# Fitting a minibinder to a fission yeast glutathione S-transferase

How should a small helical protein cover a surface where oily, polar and charged side chains lie close together? Burying the oily ones is generally favorable, but the others need partners to replace the water they lose. This is the problem posed by a mostly helical site on the C-terminal domain of glutathione S-transferase omega-like 2 from Schizosaccharomyces pombe.

Target sequence: PSSLRTKIDELNDYFYDTVNNGVYKTGFATTAEAYEKNVRVVFQGLDRLEQVLKESKGPFLLGDHLTETDVRLYTTIVRFDPVYVQHFKCNIGTIRHNYPHINQWLKRLYWKHPAFHETTDFKHIKCHY

Starting 75-residue binder: MTEEEKRRIAEREYDDAVRLAERVFKIIGASPETRERVYRALERAYRRMLRSPEFENLARVLDAEIIRVLLRAQQ

Predicted structure:
Amino acid sequence: PSSLRTKIDELNDYFYDTVNNGVYKTGFATTAEAYEKNVRVVFQGLDRLEQVLKESKGPFLLGDHLTETDVRLYTTIVRFDPVYVQHFKCNIGTIRHNYPHINQWLKRLYWKHPAFHETTDFKHIKCHY
Amino acid sequence: MTEEEKRRIAEREYDDAVRLAERVFKIIGASPETRERVYRALERAYRRMLRSPEFENLARVLDAEIIRVLLRAQQ
Repeated sequence: PSSLRTKIDELNDYFYDTVNNGVYKTGFATTAEAYEKNVRVVFQGLDRLEQVLKESKGPFLLGDHLTETDVRLYTTIVRFDPVYVQHFKCNIGTIRHNYPHINQWLKRLYWKHPAFHETTDFKHIKCHY
Repeated sequence: MTEEEKRRIAEREYDDAVRLAERVFKIIGASPETRERVYRALERAYRRMLRSPEFENLARVLDAEIIRVLLRAQQ
């Protein structure tokens, strides 16, 4: 139904702004004030994502069906602990230690869906060089 | 960040993403149509990065496109 799609689109825009783009706003902040504002927005977004996954009726963000929302968020979340915590100072917490439902979702996508682990492994080959 | 520095970073990110995409295309046997779709997505993100104060991560764009391609193939 179109009302569900509108809600899904609003949630996608929210996570894009707060999490996917927010890590860059944090990493490129040029003042302490901008950094502190931006890093808190990122973790507010992760708190919301954690709650959405905790309450989801299935293994994916929006229930039993894998959607573009999962794909887009995966590309940021898989990088969060090894890249954004370390190099962009998005360091209030980590996915592994502070976000168990996000961590479980991430592991589930990687291990149960060949598209995700194969794509991730291609990146490891590049990083190896 | 100056506009010149941003342009230099964006060009490096674009070149890196294209090189990675070409390696992936060989591994997965990507069709010409799939390759064109991926290149267009990377180019759109590159242009957004040049025209916007927001930064685009071209590696994430590539990953999302490759995941989409593989999901379709594995249906």

All structures and effects on binding described here come from computation, not experiment. Each mutant is compared with the template, the best design so far.

## 1. Asp63Gln

Asp63, on binder helix 3, forms a salt bridge with target Arg79 and rests against Thr75 and Thr119. With glutamine, predicted binding is essentially unchanged, and the template stays. Gln63 hydrogen-bonds to Arg79 and Thr119, which may compensate for the missing charge.

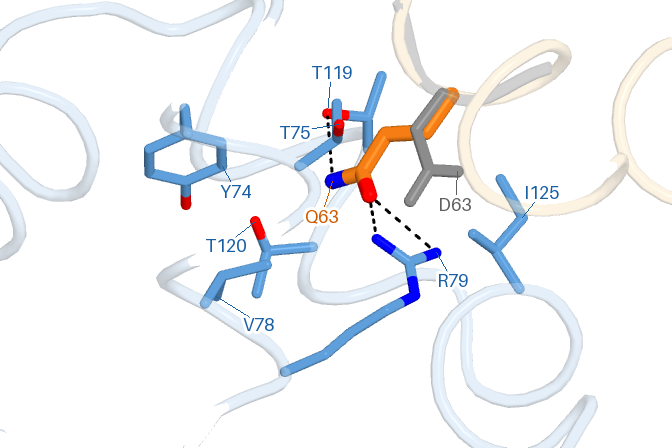
Asp63Gln near target Thr75, Arg79 and Thr119, with the old side chain gray, the new one orange and target residues blue. Only one of the repeated predictions is pictured each time, with dashes for its possible hydrogen bonds; the text goes by what most predictions agree on, which may be fewer bonds.

## 2. Leu71Met

Leu71, further along helix 3, lies against target Ala115 and Phe116. Methionine is predicted to destabilize the complex greatly. The binder cannot be placed reliably, so new contacts are unknown, but the patch may prefer branched leucine to a more flexible chain.

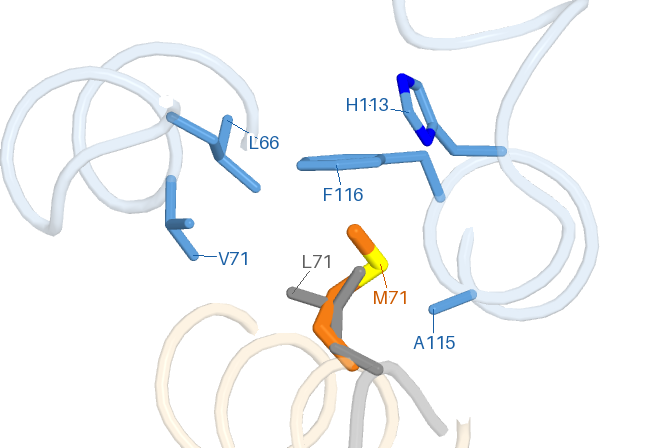
Leu71Met beside target Leu66, Val71, Ala115 and Phe116.

## 3. Ala17Tyr

Ala17, on binder helix 1, has no consistent target contact. The calculation strongly disfavors tyrosine. The ring only grazes target Lys123, while binder Glu54 stops resting on target Asn21. The added bulk may disturb the fit while offering little in return.

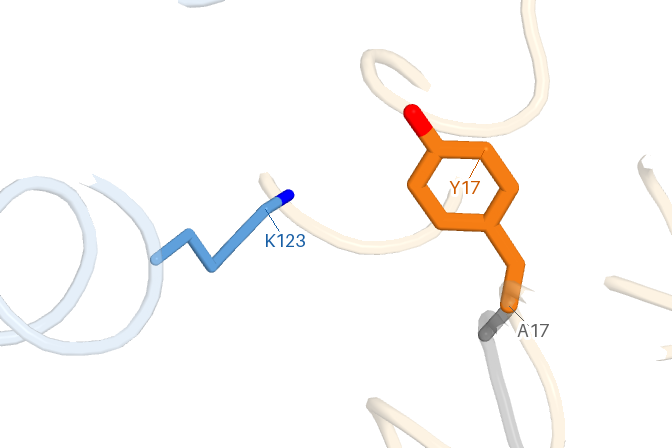
Ala17Tyr near target Lys123.

## 4. Phe55Leu

Phe55, in the loop before helix 3, meets target Tyr24 and Phe28. The leucine mutant is expected to be a much weaker binder. Its placement is uncertain, though a smaller, nonaromatic side chain plausibly covers those rings less well.

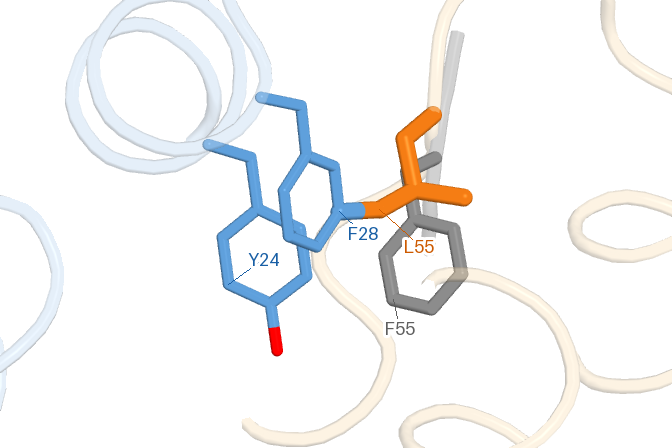
Phe55Leu beside target Tyr24 and Phe28.

## 5. Gln74Asn

Gln74, at the end of helix 3, only brushes target Pro114 and Ala115. Predicted binding is sharply reduced with asparagine, and no dependable arrangement emerges. Such light contacts do not explain the loss; asparagine's poor helix propensity may contribute.

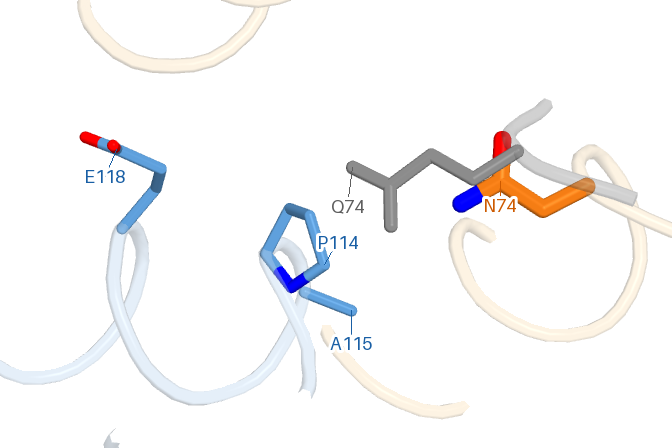
Gln74Asn near target Pro114, Ala115 and Glu118.

## 6. Gln74Trp

The same glutamine, at the edge of target Pro114 and Ala115, now becomes tryptophan. This mutation is also strongly disfavored by the calculation, leaving the binder's position unresolved. Both a smaller and a larger residue thus fare badly, for reasons the contacts do not reveal.

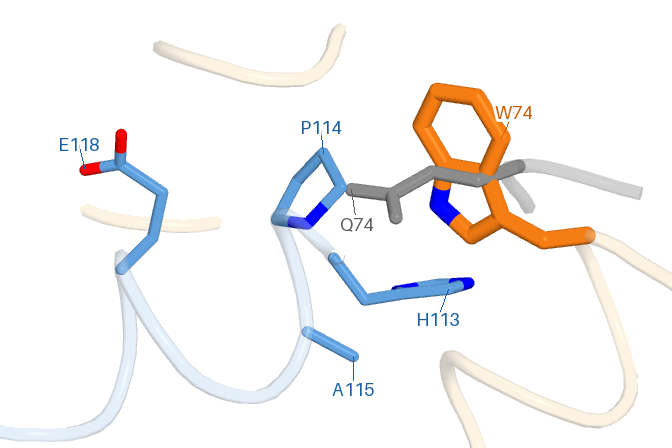
Gln74Trp near target His113, Pro114, Ala115 and Glu118.

## 7. Ile67Val

Ile67, on helix 3, nestles among target Val71, Tyr74, Ala115, Phe116 and Thr119. Valine is predicted to destabilize the complex severely. There is no trustworthy model of its contacts, but removing even one carbon could leave this largely hydrophobic pocket underfilled.

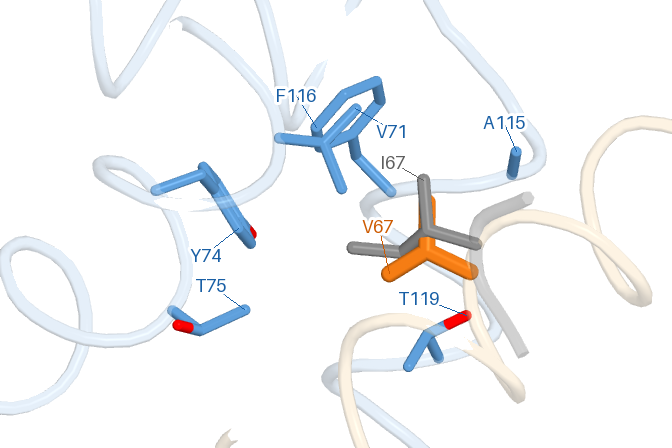
Ile67Val laid onto the template's pose, among target Val71, Tyr74, Ala115, Phe116 and Thr119.

## 8. Arg60Glu

Arg60, early in helix 3, hydrogen-bonds to target Thr76 and the Asn20 backbone, and lies against Thr75 and Arg79. Reversing the charge improves predicted binding, and this mutant becomes the template.

Glu60 forms a salt bridge with target Arg72, hydrogen bonds with Thr76 and Tyr84, and a backbone hydrogen bond with Thr75. An acid probably suits the neighborhood of Arg72 and Arg79 better than another positive charge. The binder also shifts: its Glu13 and Asp16 reach target His128 and His124, respectively, while its Val24 and Ile27 leave target Phe122.

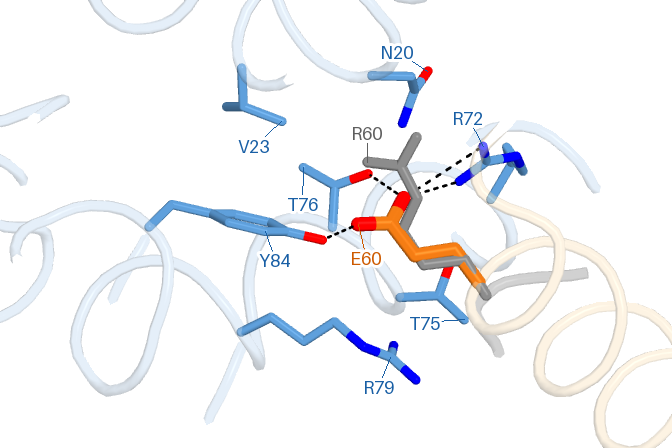
Arg60Glu among target Arg72, Thr75, Thr76, Arg79 and Tyr84.

## 9. Glu56Asn

In the new template, loop residue Glu56 skims target Tyr16 and Tyr24. Asparagine is predicted to stabilize the complex and is carried forward.

Asn56 settles against Tyr24 and makes a backbone hydrogen bond with it, suggesting that a shorter, neutral residue seats the loop better. Binder Glu60 trades its Arg72 salt bridge for a hydrogen bond to Tyr24, binder Asn57 bonds to Arg72, and binder Phe55 leaves Tyr24.

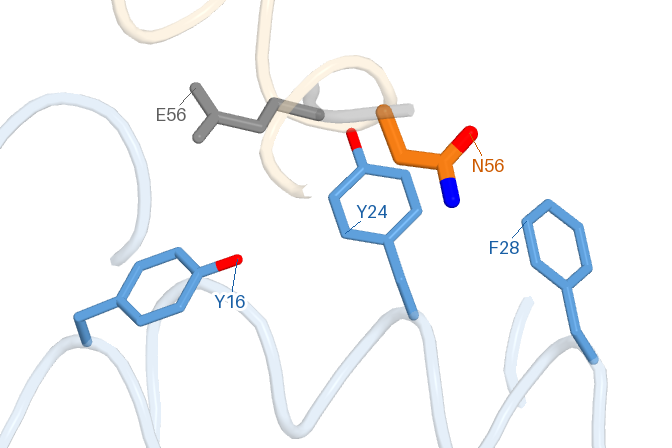
Glu56Asn beside target Tyr16, Tyr24 and Phe28.

## 10. Asp63Ser

Binder Asp63 still pairs with target Arg79 and touches Thr75. Serine greatly reduces predicted binding. It scarcely reaches target Thr75, Arg79 or Thr119, and the loop loses its hydrogen bonds to Tyr24 and Arg72. Since neutral glutamine is tolerated in the starting design, short reach may matter more than lost charge.

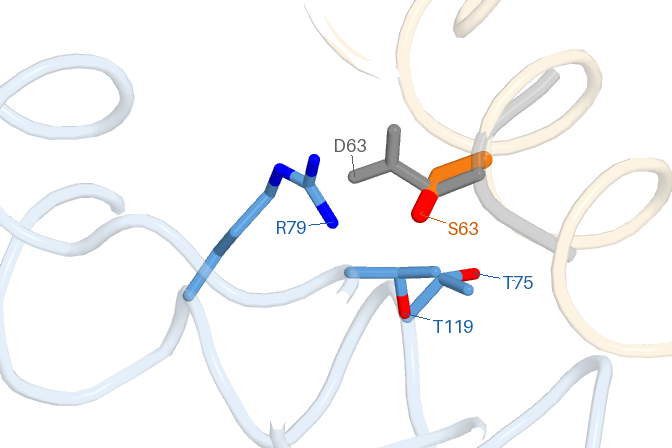
Asp63Ser near target Thr75, Arg79 and Thr119.

## 11. Ser52Arg

Ser52 sits in the binder's loop without a lasting target contact. The arginine mutant is expected to be a far weaker binder. Arg52 finds no partner either, but the binder shifts, losing helix 1 contacts with target His124 and His128 and returning to Phe122. The effect appears indirect, perhaps through loop shape.

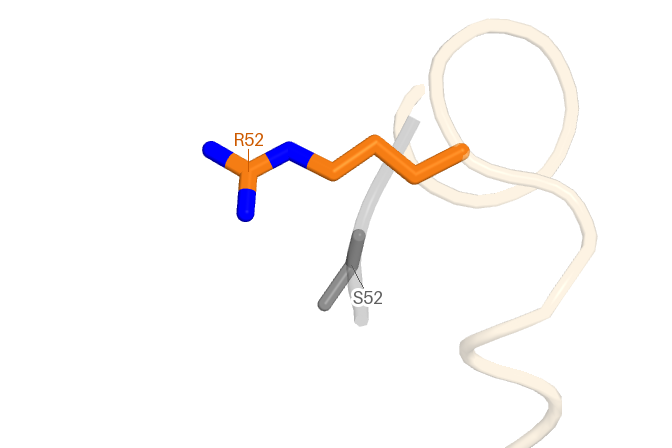
Ser52Arg with the old binder laid onto the new pose and no target residue close enough to draw.

## 12. Ile28Leu, Arg37Glu and Arg68Leu

Ile28 on helix 1 lightly touches target Pro114 and Glu118, Arg37 on helix 2 has no regular target partner, and Arg68 on helix 3 grazes target Val71. Together the mutations leave predicted binding about the same, so the template is retained.

Leu28 sits more fully against Pro114 and Glu118, Leu68 meets target Glu68 and Val71, and Glu37 stays unengaged. Binder Asn57 loses its bond to target Arg72, so gains and losses may cancel.

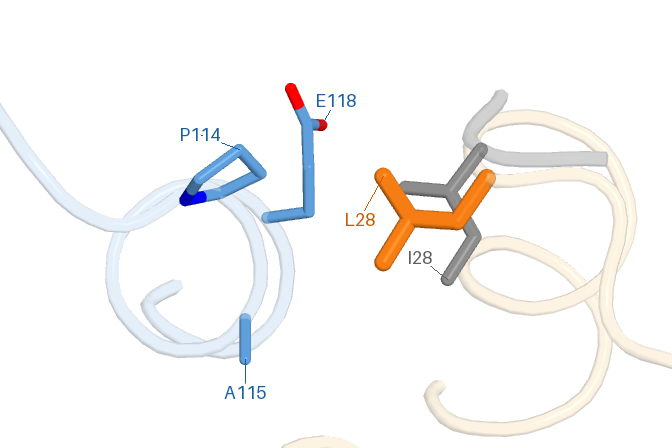
Ile28Leu beside target Pro114, Ala115 and Glu118.

## 13. Arg23Glu, Ala64Ser and Ile67Ala

Arg23 on helix 1 forms a salt bridge with target Asp121. On helix 3, Ala64 touches target Arg72 and Ile67 fills the pocket by target Tyr74 and Phe116. The calculation heavily disfavors this combination and yields no credible placement. Emptying the pocket fits the valine result, but repulsion between Glu23 and Asp121 is also plausible, and no mutation can be blamed individually.

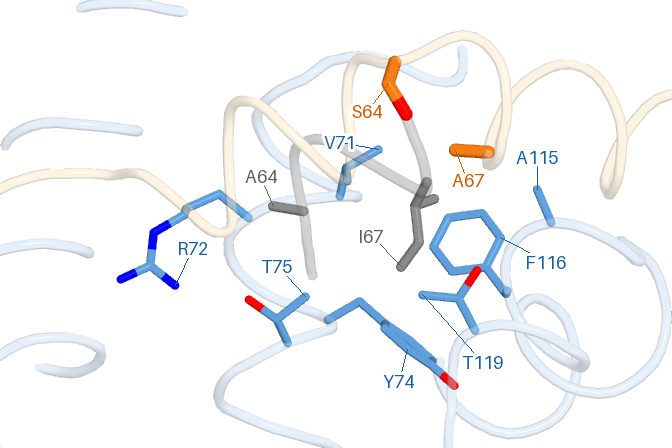
Ile67Ala and Ala64Ser laid onto the template's pose, near target Val71, Arg72, Tyr74 and Phe116.

## 14. Glu54Ile

Loop residue Glu54 leans on target Tyr16. Predicted binding is reduced with isoleucine. Ile54 holds no persistent contact, and binder Asn56 and Glu60 exchange their hydrogen bonds with target Tyr24 for others. A branched, oily residue may unsettle this polar loop.

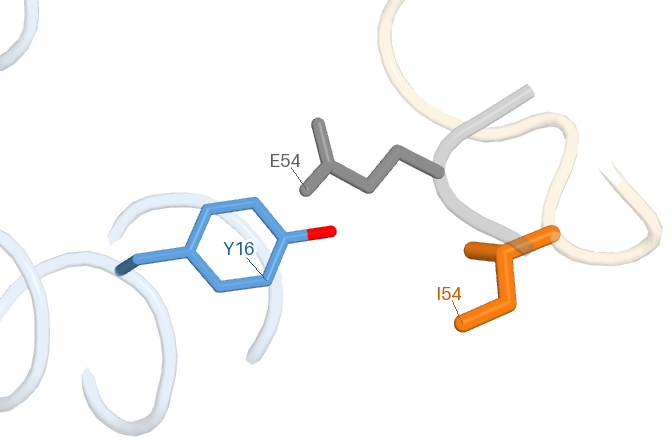
Glu54Ile near target Tyr16, with the old binder laid onto the new pose.

## 15. Glu60Lys

Binder Glu60 hydrogen-bonds to target Tyr24, Tyr84 and Thr75 and lies beside Arg79. Lysine is predicted to destabilize the complex. It bonds to target Thr76, Tyr84 and the Asn20 backbone, much as arginine does, while binder Asn57 and Ala64 lose contacts with Arg72. Both basic residues trail glutamate, which points to charge as the likely reason.

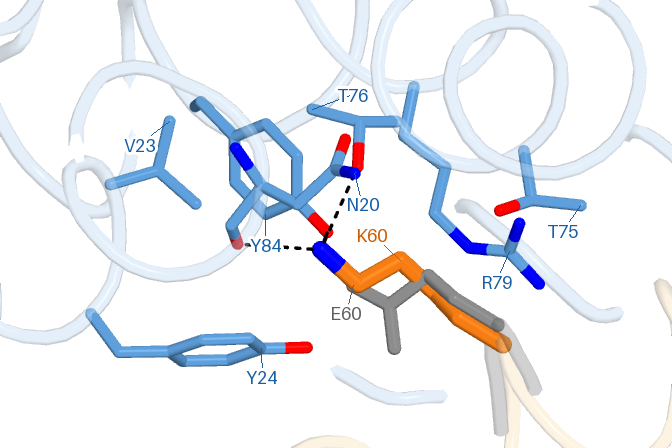
Glu60Lys among target Asn20, Tyr24, Thr76, Arg79 and Tyr84.

## 16. Asp16Ala, Leu20Ile and Ile28Leu

Along helix 1, Asp16 contacts target His124, Leu20 contacts Thr119, and Ile28 brushes Pro114 and Glu118. This mutant is expected to be a stronger binder and becomes the template.

Ala16 largely withdraws from His124, Ile20 spans target Thr119, Asp121 and His124, and Leu28 rests on Pro114 and Glu118. Binder Glu13 and Glu60 gain hydrogen bonds to target His124 and Tyr129, respectively. Helix 1 probably fits more closely, but the credit belongs to the set; Ile28Leu also appears in the neutral mutant 12.

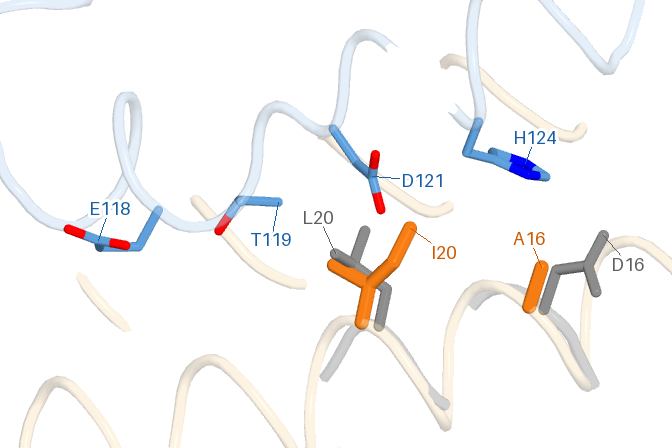
Leu20Ile and Asp16Ala near target Thr119, Asp121 and His124.

## 17. Val24Ala

Val24, on helix 1, lies against target Glu118. Alanine makes no appreciable difference to predicted binding and is not adopted. It keeps the Glu118 contact, suggesting that valine's extra bulk adds little.

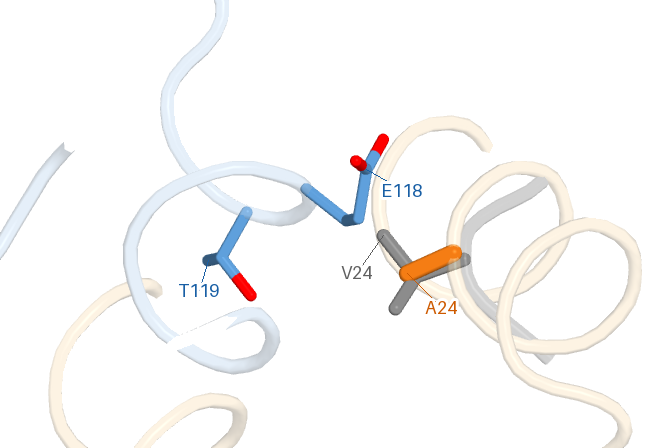
Val24Ala beside target Glu118 and Thr119.

## What the predictions favor

The best design is mutant 16, carrying Asp16Ala, Leu20Ile, Ile28Leu, Glu56Asn and Arg60Glu. Its predicted binding is greatly improved over the start, and its interface is modelled with confidence.

Final sequence: MTEEEKRRIAEREYDAAVRIAERVFKILGASPETRERVYRALERAYRRMLRSPEFNNLAEVLDAEIIRVLLRAQQ

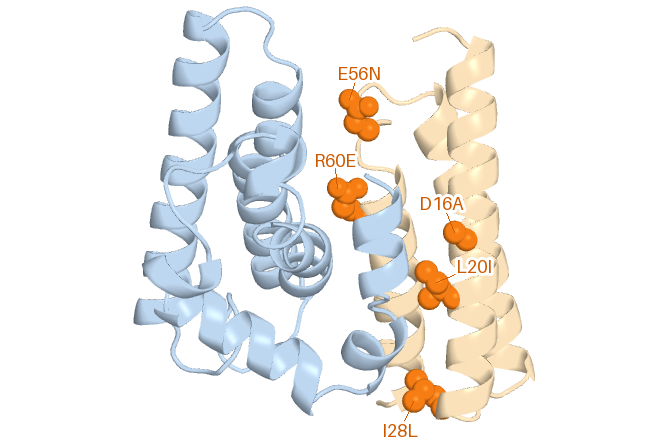
The final complex, with the target pale blue, the binder pale orange and side chains that differ from the start as orange spheres.

Helix 3 carries the center of the interface. The predictions favor glutamate at binder position 60, among target Arg79, Tyr24, Tyr84 and Tyr129, and a polar residue at 63 long enough to reach Arg79. They also favor keeping Ile67 and Leu71 on the hydrophobic patch around target Ala115 and Phe116, where even conservative changes are costly.

In the binder's loop, they favor neutral Asn56 against target Tyr24, with Glu54 and aromatic Phe55 retained. On helix 1, they favor Ala16, Ile20 and Leu28 together, with Glu13 facing the target's histidines and Arg23 paired with target Asp121. Position 24 accepts valine or alanine.

The calculations argue against a positive charge at binder position 60, shorter side chains at 63 or 67, tyrosine at 17, arginine at 52, and asparagine or tryptophan at 74. Those last three positions hardly touch the target, so sparse contact does not make a residue safe to change.